User: I'm looking at a nanobody against a DUF2147 domain-containing protein from Pseudomonadota, and I want to learn what makes it a better binder.
Target: MIRQSIIAALFMLAPIAHAQDITGDWTGRYICNQGITALHLVIQKAAGTSAITATFNFGPPPENPEVPKGSYVMRGSYDHKARRVMLKGDRWLDRPSGYEMVGLDGHVVIEGDRIAGRVPDMFGCTDFEVRRTAPLIG
Starting design: QVQLQESGGGLVQPGGSLRLSCAASGFTFSDYHMRWYRQAPGEEREFVAFISSDGGIINYADSVKGRFTISRDNGKNTLYLQMNSLKPEDTAVYFCVAANLRDGQSWGQGTQVTVSS

Folding the sequences together gives this model.
Amino acid sequence: MIRQSIIAALFMLAPIAHAQDITGDWTGRYICNQGITALHLVIQKAAGTSAITATFNFGPPPENPEVPKGSYVMRGSYDHKARRVMLKGDRWLDRPSGYEMVGLDGHVVIEGDRIAGRVPDMFGCTDFEVRRTAPLIG
Amino acid sequence: QVQLQESGGGLVQPGGSLRLSCAASGFTFSDYHMRWYRQAPGEEREFVAFISSDGGIINYADSVKGRFTISRDNGKNTLYLQMNSLKPEDTAVYFCVAANLRDGQSWGQGTQVTVSS
């Protein structure tokens, strides 16, 4: 006896929609010699499948207000299979006195909403984490 | 609540030594990266030394390399700064700072070091 013959097919496109488009705005934090620092990372494709560019915007978080603002361009790659993001500083846009560019070596988590990893440079750096910018709820 | 209390500061002659301690409480000390900063009157604060949460990564400001040694004892929840070959320009209030990405950053109240002939 078949009583349920018309169930709308569920569109299961969400797993494909999570395929590794890392372009856009990412906000979070990283830690280096100046202490905890706010990070706004804007990722763009540079030229091809694996190549990316980014803008690294840093500034003072509430718990470390004396950190200056600064900004620089990064270049690197995103390996879709490994979900690995590798970025190196390329050139300054706004350089505060005494600061050096740092790189990022991280991974996009399976949920696709975070990039987390290491800041591999020698300036007392440890780790970073950024999340996609969420809309304001009003 | 993160609580950090520095001690061991004082007055010392040039070429002398001091050992600073920072007692930590109210949090899991071993989850935190630790730093020493210093600030002289009228100056911006200055990074001095860094040690990662497990002690595996250590870094110093160029001005103190070879003279200062940072260490930590996670069993005693204490951060240390051994300061040797002290110079008048090392005169400052020294702060310990605890940080991780989860919880942010917290400062101690500071201890005065004065290097004077």
């Amino acid at each position: 006896m078949i009583r349920q013959s018309i169930i709308a097919a569920l569109f299961m496109l969400a797993p494909i929609a999570h395929a590794q488009d890392i372009t856009g705005d990412w906000t979070g934090r990283y830690i280096c010699n100046q202490g905890i620092t706010a990070l706004h990372l804007v990722i763009q494709k540079a030229a091809g499948t694996s190549a990316i560019t980014a803008t690294f915007n840093f500034g003072p978080p509430p718990e470390n207000p004396e950190v200056p603002k600064g900004s620089y361009v990064m270049r690197g790659s995103y390996d879709h299979k490994a979900r690995r993001v590798m970025l190196k500083g390329d050139r300054w846009l706004d350089r505060p006195s005494g600061y050096e560019m740092v790189g990022l070596d991280g991974h996009v988590v399976i949920e696709g909403d975070r990039i987390a990893g290491r800041v591999p440079d020698m300036f007392g750096c440890t780790d970073f984490e950024v999340r996609r910018t969420a809309p304001l709820i009003g | 609540q993160v609580q950090l209390q520095e001690s061991g500061g004082g007055l010392v002659q040039p070429g002398g030594s001091l050992r600073l301690s920072c007692a930590a409480s109210g949090f899991t000390f071993s989850d935190y990266h630790m730093r020493w900063y210093r600030q002289a009157p009228g100056e911006e604060r200055e990074f001095v030394a860094f040690i990662s949460s497990d002690g595996g990564i250590i870094n110093y400001a160029d001005s103190v390399k070879g003279r200062f040694t940072i260490s930590r004892d996670n069993g005693k929840n204490t951060l240390y700064l051994q300061m040797n070959s002290l110079k008048p320009e090392d005169t400052a209030v020294y702060f310990c700072v605890a940080a991780n990405l989860r919880d942010g950053q917290s400062w101690g109240q500071g201890t005065q070091v004065t290097v004077s002939s």
How does the starting design sit, counting residues straight along each chain?

Reply: Nothing below rests on a binding measurement: structures and outcomes alike are computed, and whether any version really binds is unknown. In the model, the nanobody covers a few target strands and the loops beside them. In its CDR3, Leu101 lies against the target's Arg29, Tyr30, Ile31, Asp127 and Phe128, while Gln105 hydrogen-bonds to the backbone of the target's Ile36. From CDR1, Arg35 reaches the backbone of the target's Cys32 and Gly124, and His33 rests on Thr126. In CDR2, Phe50 packs against Gly124 and Asn59 bonds to Asn33. Framework residues help too: Tyr37 bonds to the backbone of target residues 33 to 35, Phe47 covers Asn33, and Arg45 pairs with Glu66, though the binder's Glu44 puts a like charge near that same glutamate.

User: Take Leu101 first. Claim: the Leu101Gln variant is a better binder than the working design. Agree or disagree?

Reply: Disagree; it is predicted to bind worse, so the working design stays as it is. Leu101 touches five target residues on the strands, and the model finds no dependable placement for Gln101. The likely reason is polarity: glutamine is similar in size but gives up leucine's greasy surface.

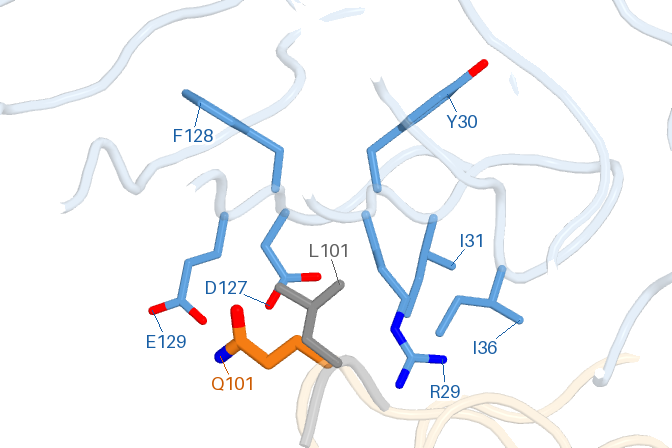
Leu101Gln laid onto the earlier pose, with the old side chain gray, the new one orange and target residues such as Tyr30, Ile31 and Phe128 blue. Only one of the repeated predictions is pictured each time, with dashes for its possible hydrogen bonds; the discussion ignores those that don't recur across predictions.

User: Now Ser53Arg, in CDR2. In terms of binding, is it an improvement or a regression?

Reply: An improvement, by prediction, and Arg53 is carried forward into the working design. The contacts don't explain it: neither the serine nor the arginine holds a steady contact with the target.

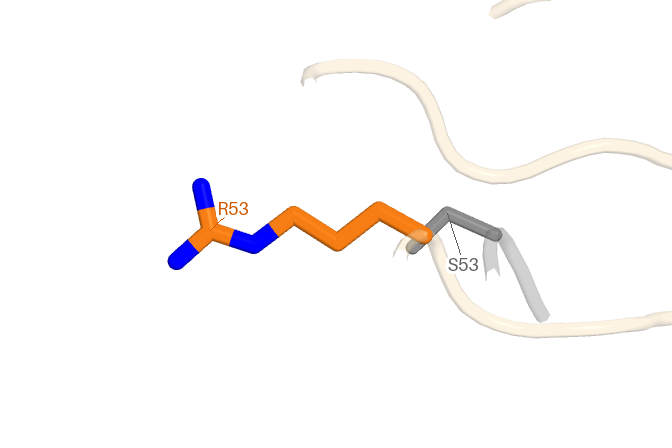
Ser53Arg in close-up, with no target residue near enough to be drawn.

User: Explain what Arg35Asn does to the binding of the nanobody.

Reply: It is predicted to impair binding severely, so Arg35 stays. The arginine side chain hydrogen-bonds to the backbone of the target's Cys32 and Gly124, whereas Asn35 has no pose worth trusting. Asparagine is polar but much shorter and uncharged, so it probably cannot replace that reach.

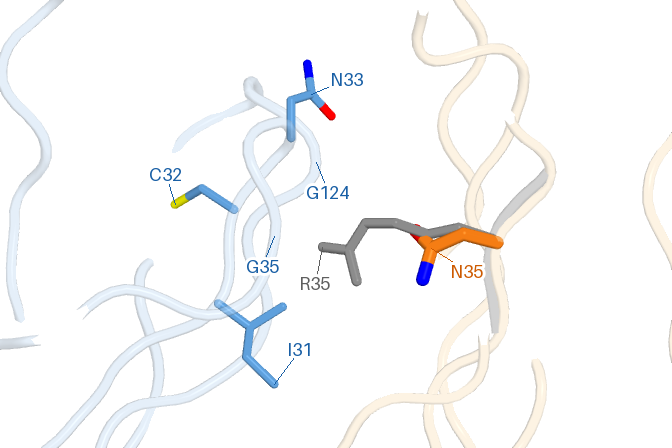
Arg35Asn laid onto the earlier pose, near the target's Cys32, Asn33 and Gly124.

User: Does Gln105Asn, a swap that keeps the amide in CDR3, make this a better binder?

Reply: No, a much worse one, according to the predictions, and the working design is unchanged. Gln105 bonds through its side chain to the backbone of the target's Ile36 and also packs against that residue. Asn105 cannot be placed with confidence. Being shorter, it may fail to reach the strand while keeping its own loop in position.

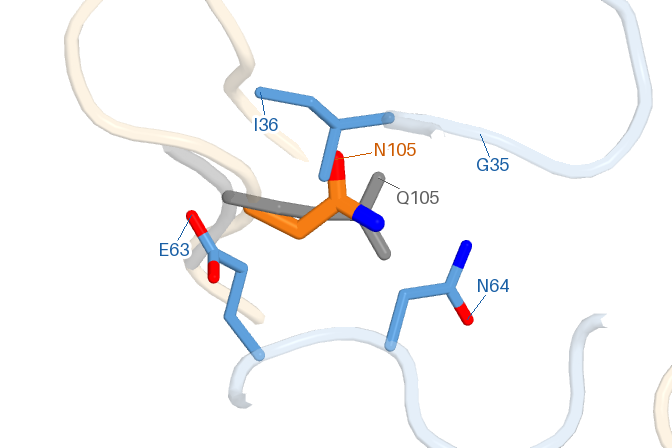
Gln105Asn laid onto the earlier pose, beside the target's Gly35, Ile36, Glu63 and Asn64.

User: Back to CDR1. Claim: Arg35Tyr binds better than the working design. Agree or disagree?

Reply: Disagree; it is expected to bind far worse, and Arg35 is kept. The arginine's bonds to the backbone of Cys32 and Gly124 are at stake again, and the model is unsure where Tyr35 goes. Tyrosine is large and can hydrogen-bond, but it lacks arginine's positive charge and several bonding groups, which probably matters here.

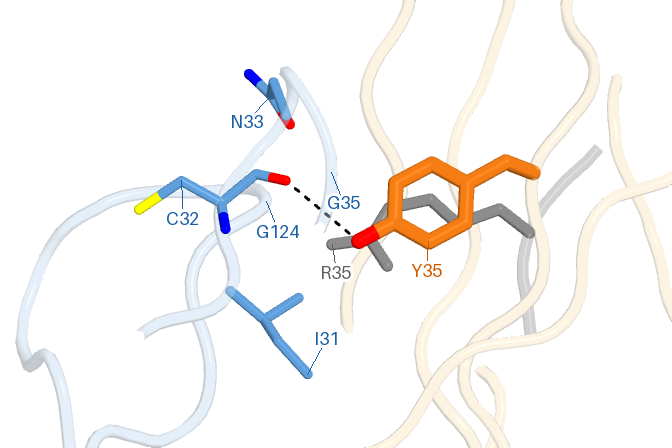
Arg35Tyr in close-up, with the target's Ile31, Cys32 and Gly124 among the residues drawn.

User: What about a paired swap, Ile57Ala + Ala99Tyr: improvement or regression?

Reply: A large regression, as modelled, so neither swap is kept. Beforehand, Ile57 in CDR2 only grazes the target's Arg118 and Cys125, and Ala99 in CDR3 lightly meets Ile31. Neither replacement has a reliable pose. Perhaps tyrosine is too bulky for the space alanine fills, but the two changes came together and the blame can't be divided.

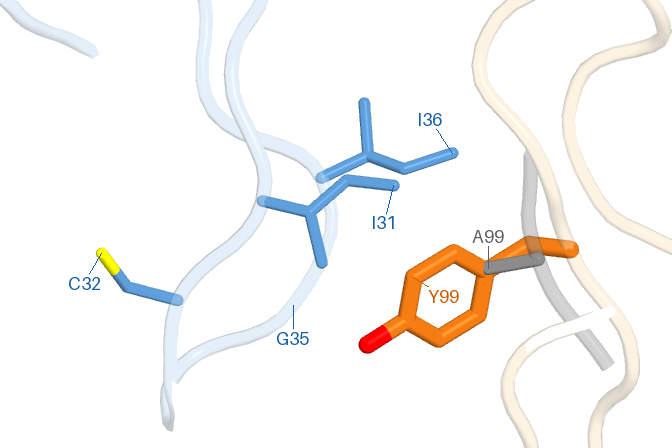
Ala99Tyr, one of the paired swaps, near the target's Ile31, Cys32, Gly35 and Ile36.

User: Explain what Asp103Pro, also in CDR3, does to binding.

Reply: It is predicted to weaken binding greatly, and Asp103 remains. The aspartate has no lasting contact with the target, so lost contacts don't explain the result, and Pro103 has no trustworthy pose. One inference is that rigid proline disturbs the loop that presents Leu101 and Gln105.

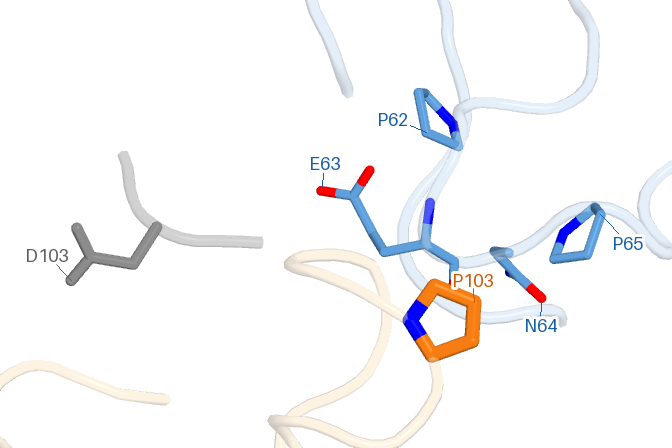
Asp103Pro laid onto the earlier pose, near the target's Pro62, Glu63, Asn64 and Pro65.

User: Does Phe50Leu, in CDR2, make this a better binder?

Reply: Yes, the predictions say it does, and Leu50 joins the working design. In the working design of this round, Phe50 packs on the target's Thr126; Leu50 packs on both Gly124 and Thr126. Arg35 loses its bond to the Gly124 backbone along the way, so the gain isn't free. A smaller, non-aromatic side chain may simply suit this spot better.

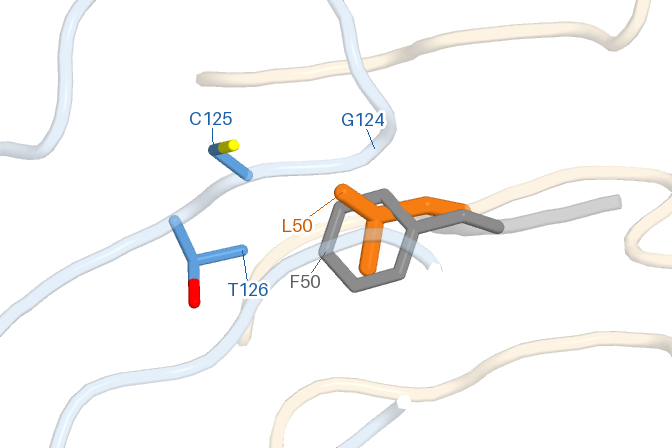
Phe50Leu in close-up, with the target's Gly124, Cys125 and Thr126.

User: Claim: Leu50Ala + Asn59Ser, both in CDR2, beats the working design. Agree or disagree?

Reply: Agree; the pair is predicted to bind better, and both swaps are carried forward. Leu50's packing on Gly124 and Thr126 disappears, as Ala50 has no steady contact, and Asn59's packing on Gly124 shrinks to Ser59's light touch on Met122 and Gly124. Meanwhile Arg35 regains its bond to the Gly124 backbone and Arg45 bonds to the target's Asn64. Less bulk may let these arginines settle, though the pair doesn't show which swap helps.

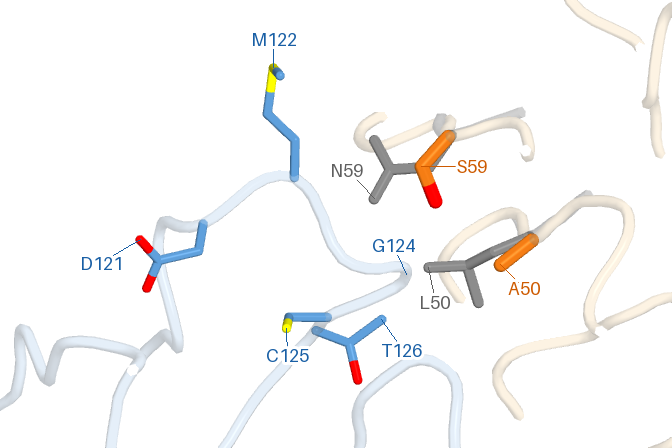
Asn59Ser and Leu50Ala together, near the target's Met122, Gly124 and Thr126.

User: In this round it's Gly104His + Gln105Ile in CDR3. Improvement or regression?

Reply: A regression, and a large one by prediction; the working design holds. Gly104 just brushes the target's Arg29, Ile36 and Glu63, while Gln105 bonds to the Ile36 backbone. Both new side chains lack a confident placement. Isoleucine's side chain cannot make that hydrogen bond, and histidine adds bulk where there was none, but their shares can't be separated.

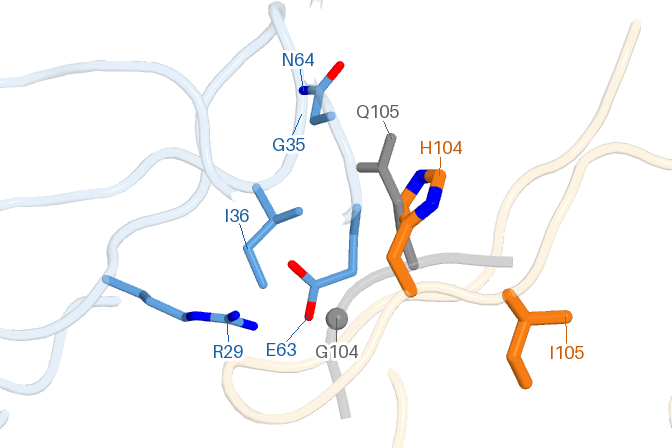
Gln105Ile and Gly104His, with the target's Arg29, Ile36, Glu63 and Asn64 among the residues drawn.

User: Explain what Ser59Asn + Gly104Asn does to binding.

Reply: It is computed to impair binding badly, so Ser59 and Gly104 stay. Both touch the target only lightly: Ser59 at Met122 and Gly124, Gly104 at Arg29, Ile36 and Glu63. The model can't settle either asparagine. Added size in tight places is a plausible cause, but the round doesn't say at which position.

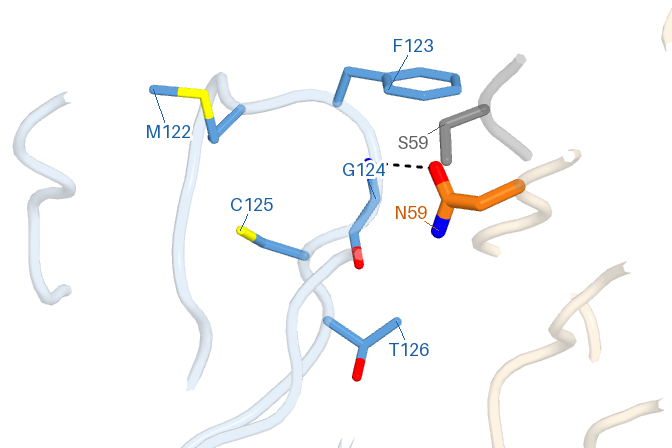
Ser59Asn, one of the paired swaps, near the target's Met122, Gly124 and Thr126.

User: Does Leu101Ile make a better binder? It's equally greasy, after all.

Reply: No, a worse one, by prediction, and Leu101 is retained. Ile101 still packs on the same six target residues: Arg29, Tyr30, Ile31, Asp127, Phe128 and Glu129. What goes is the hydrogen bond from residue 101's own backbone to Arg29, plus Phe47's packing on Gly124 and Ile57's on Arg118. Isoleucine matches leucine in size, so the difference in shape probably matters.

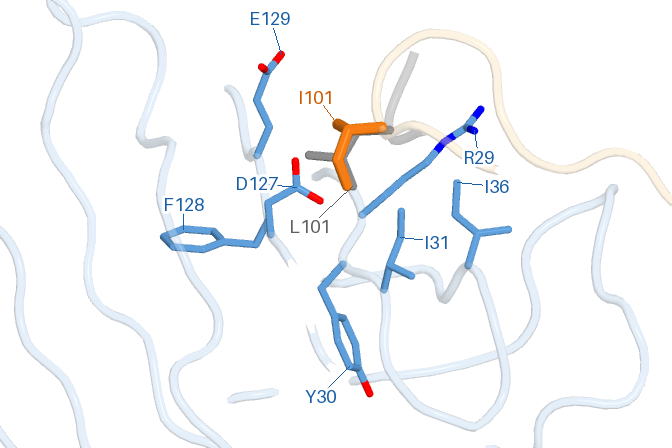
Leu101Ile in close-up, against target residues including Arg29, Ile31 and Phe128.

User: Claim: Gly104Tyr, on its own, is better than the working design. Agree or disagree?

Reply: Disagree; the prediction is far worse binding, and the glycine stays. Gly104 sits lightly against the target's Arg29, Ile36 and Glu63, and Tyr104 gets no believable pose. With the glycine already that close, a large aromatic ring probably has no room.

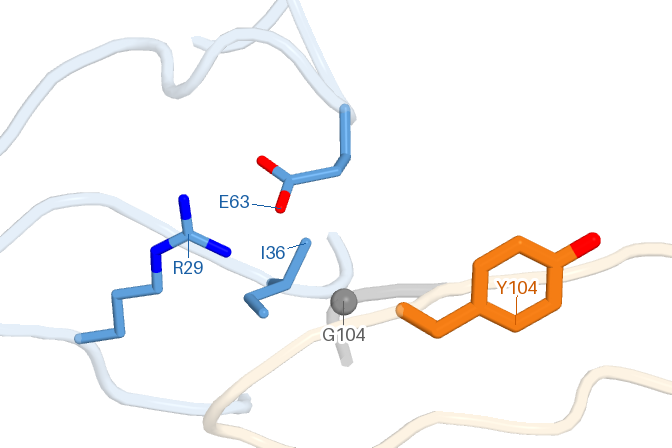
Gly104Tyr in close-up, beside the target's Arg29, Ile36 and Glu63.

User: And Arg53Gln + Leu101Val: improvement or regression?

Reply: A regression, predicted to be large, so Arg53 and Leu101 both remain. Residue 53 brushes the target's Asp127 before and after. Val101 keeps Tyr30, Ile31 and Asp127 but loses its packing on Arg29, Phe128 and Glu129, along with the backbone bond to Arg29. Arg102 gains a salt bridge with Glu129, which evidently doesn't compensate. Valine's smaller size fits the lost packing, though losing Arg53's charge could also contribute.

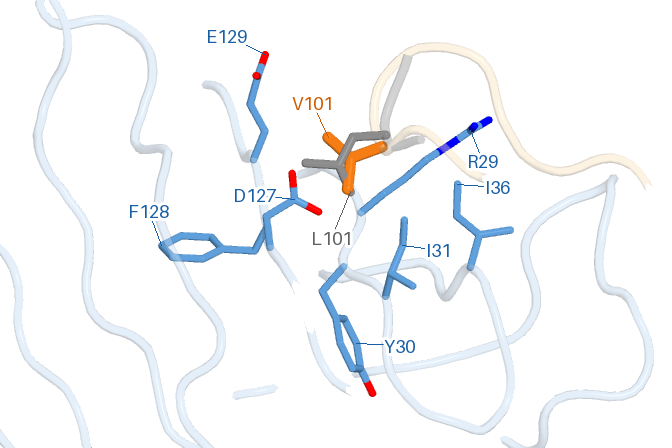
Leu101Val, one of the paired swaps, with the target's Arg29, Tyr30, Phe128 and Glu129 among those drawn.

User: Explain what Ala99Leu does to binding.

Reply: It is expected to impair binding, and Ala99 is kept. Locally it looks helpful: Leu99 packs on the target's Ile31, Gly35 and Ile36, where alanine only grazed Ile31. New hydrogen bonds also form, from His33 to Thr126, Arg35 to the Asn33 backbone and Ser59 to the Gly124 backbone. But His33 leaves Asp127, Arg45 loses Asn64 and Phe47 loses Gly124. Perhaps the added bulk shifts the neighbours unfavourably; the contact list alone doesn't settle it.

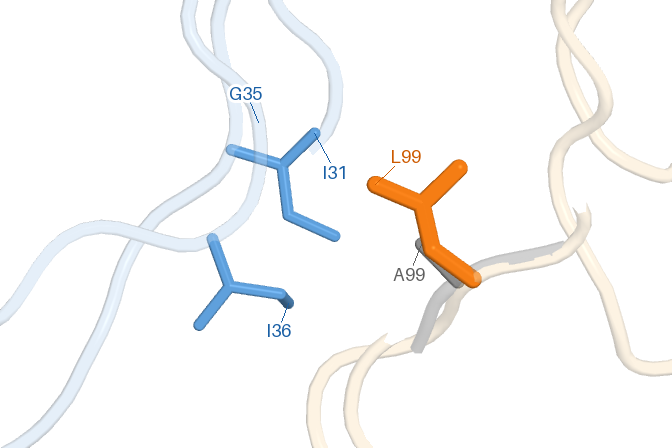
Ala99Leu in close-up, near the target's Ile31, Gly35 and Ile36.

User: Does Arg35Trp make this a better binder?

Reply: No, a much worse one in the predictions, so the arginine stays. Trp35 packs on the target's Ile31 but gives up the bonds to the Cys32 and Gly124 backbone. His33 gains a bond to Thr126 and Tyr37 one to the Gln34 backbone, while the contacts of His33 with Asp127, Arg45 with Asn64 and Phe47 with Gly124 vanish. Aromatic bulk seems a poor trade for arginine's charge and hydrogen bonds.

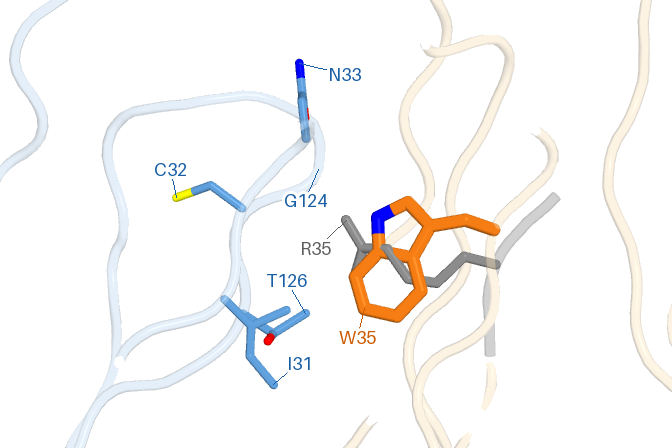
Arg35Trp in close-up, with the target's Ile31, Cys32, Gly124 and Thr126 among those drawn.

User: Claim: Leu101Tyr outperforms the working design. Agree or disagree?

Reply: Disagree; it is predicted to bind far worse, leaving Leu101 in place. Leucine packs across six target residues and its backbone bonds to Arg29, while Tyr101 has no pose to rely on. A bigger, partly polar ring probably doesn't fit a site shaped around leucine.

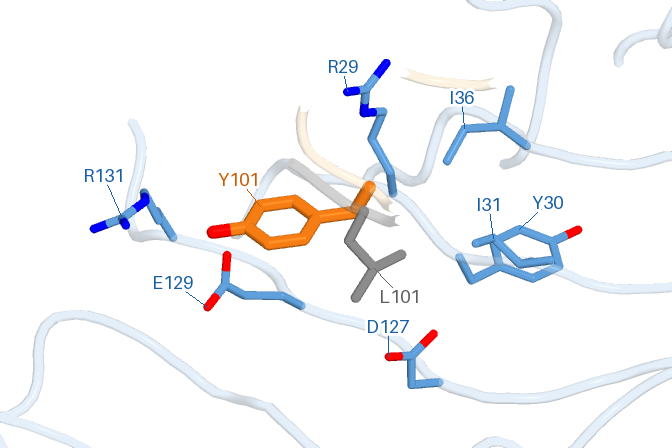
Leu101Tyr laid onto the earlier pose, near the target's Arg29, Ile31 and Asp127.

User: Asp103Pro comes up again, now with Arg53, Ala50 and Ser59 in place. Improvement or regression?

Reply: A regression, again predicted to be large, and Asp103 stays. Here the aspartate lightly touches the target's Arg29 and Glu63, and Pro103 has no secure placement. Such slight contacts hardly account for so big a loss, so proline's rigidity in the loop remains the likelier, unproven explanation.

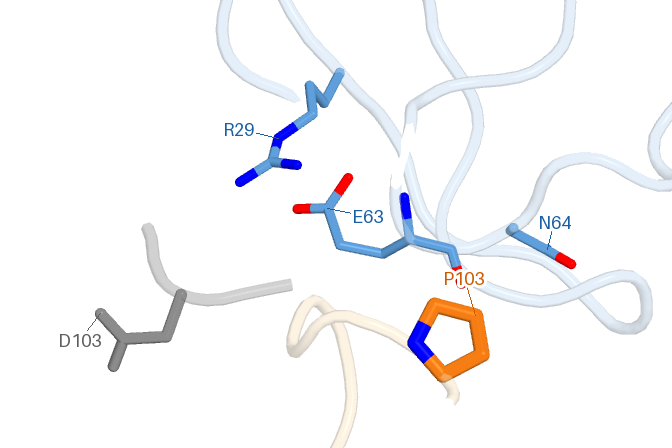
Asp103Pro laid onto the earlier pose, near the target's Arg29, Glu63 and Asn64.

User: Which design is best overall, and what does this target want from a binder?

Reply: The best is the working design carrying Phe50Ala, Ser53Arg and Asn59Ser, predicted to bind far better than the start.
Best design: QVQLQESGGGLVQPGGSLRLSCAASGFTFSDYHMRWYRQAPGEEREFVAAISRDGGIISYADSVKGRFTISRDNGKNTLYLQMNSLKPEDTAVYFCVAANLRDGQSWGQGTQVTVSS

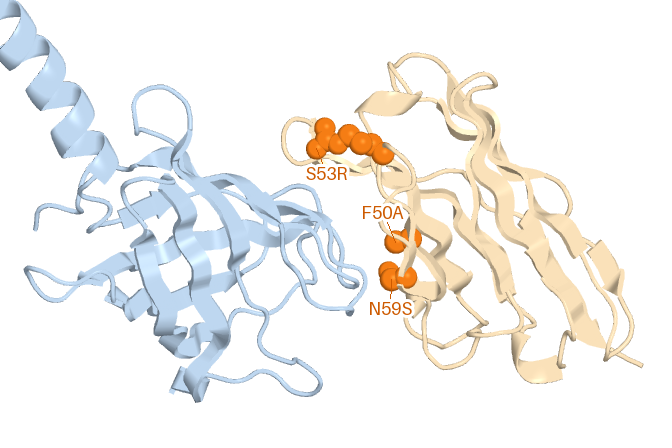
The whole complex, target pale blue and nanobody pale orange, with the side chains changed from the start as orange spheres.

The predictions favor keeping three anchors. Position 101 wants leucine, greasy and of just that shape, against the strands around Ile31 and Phe128: glutamine, isoleucine and tyrosine all fare worse, as does valine alongside Arg53Gln. Position 35 wants arginine for the backbone of Cys32 and Gly124; asparagine, tyrosine and tryptophan all fail badly. Position 105 wants glutamine for the Ile36 backbone: asparagine is too little, and isoleucine fares badly too, though paired with Gly104His.

Around these anchors, small is favored. Keep glycine at 104, where tyrosine alone is costly, and alanine at 99, where leucine alone hurts. At 50, leucine improves on phenylalanine, and alanine does better again, but together with serine at 59, so that credit is shared. Arginine at 53 helps for reasons the contacts don't show. Avoid proline at 103, which does badly in both backgrounds. The broader lesson is that extra contacts, like those of Leu99 or Trp35, don't guarantee a better predicted binder if they disturb the anchors and their neighbours.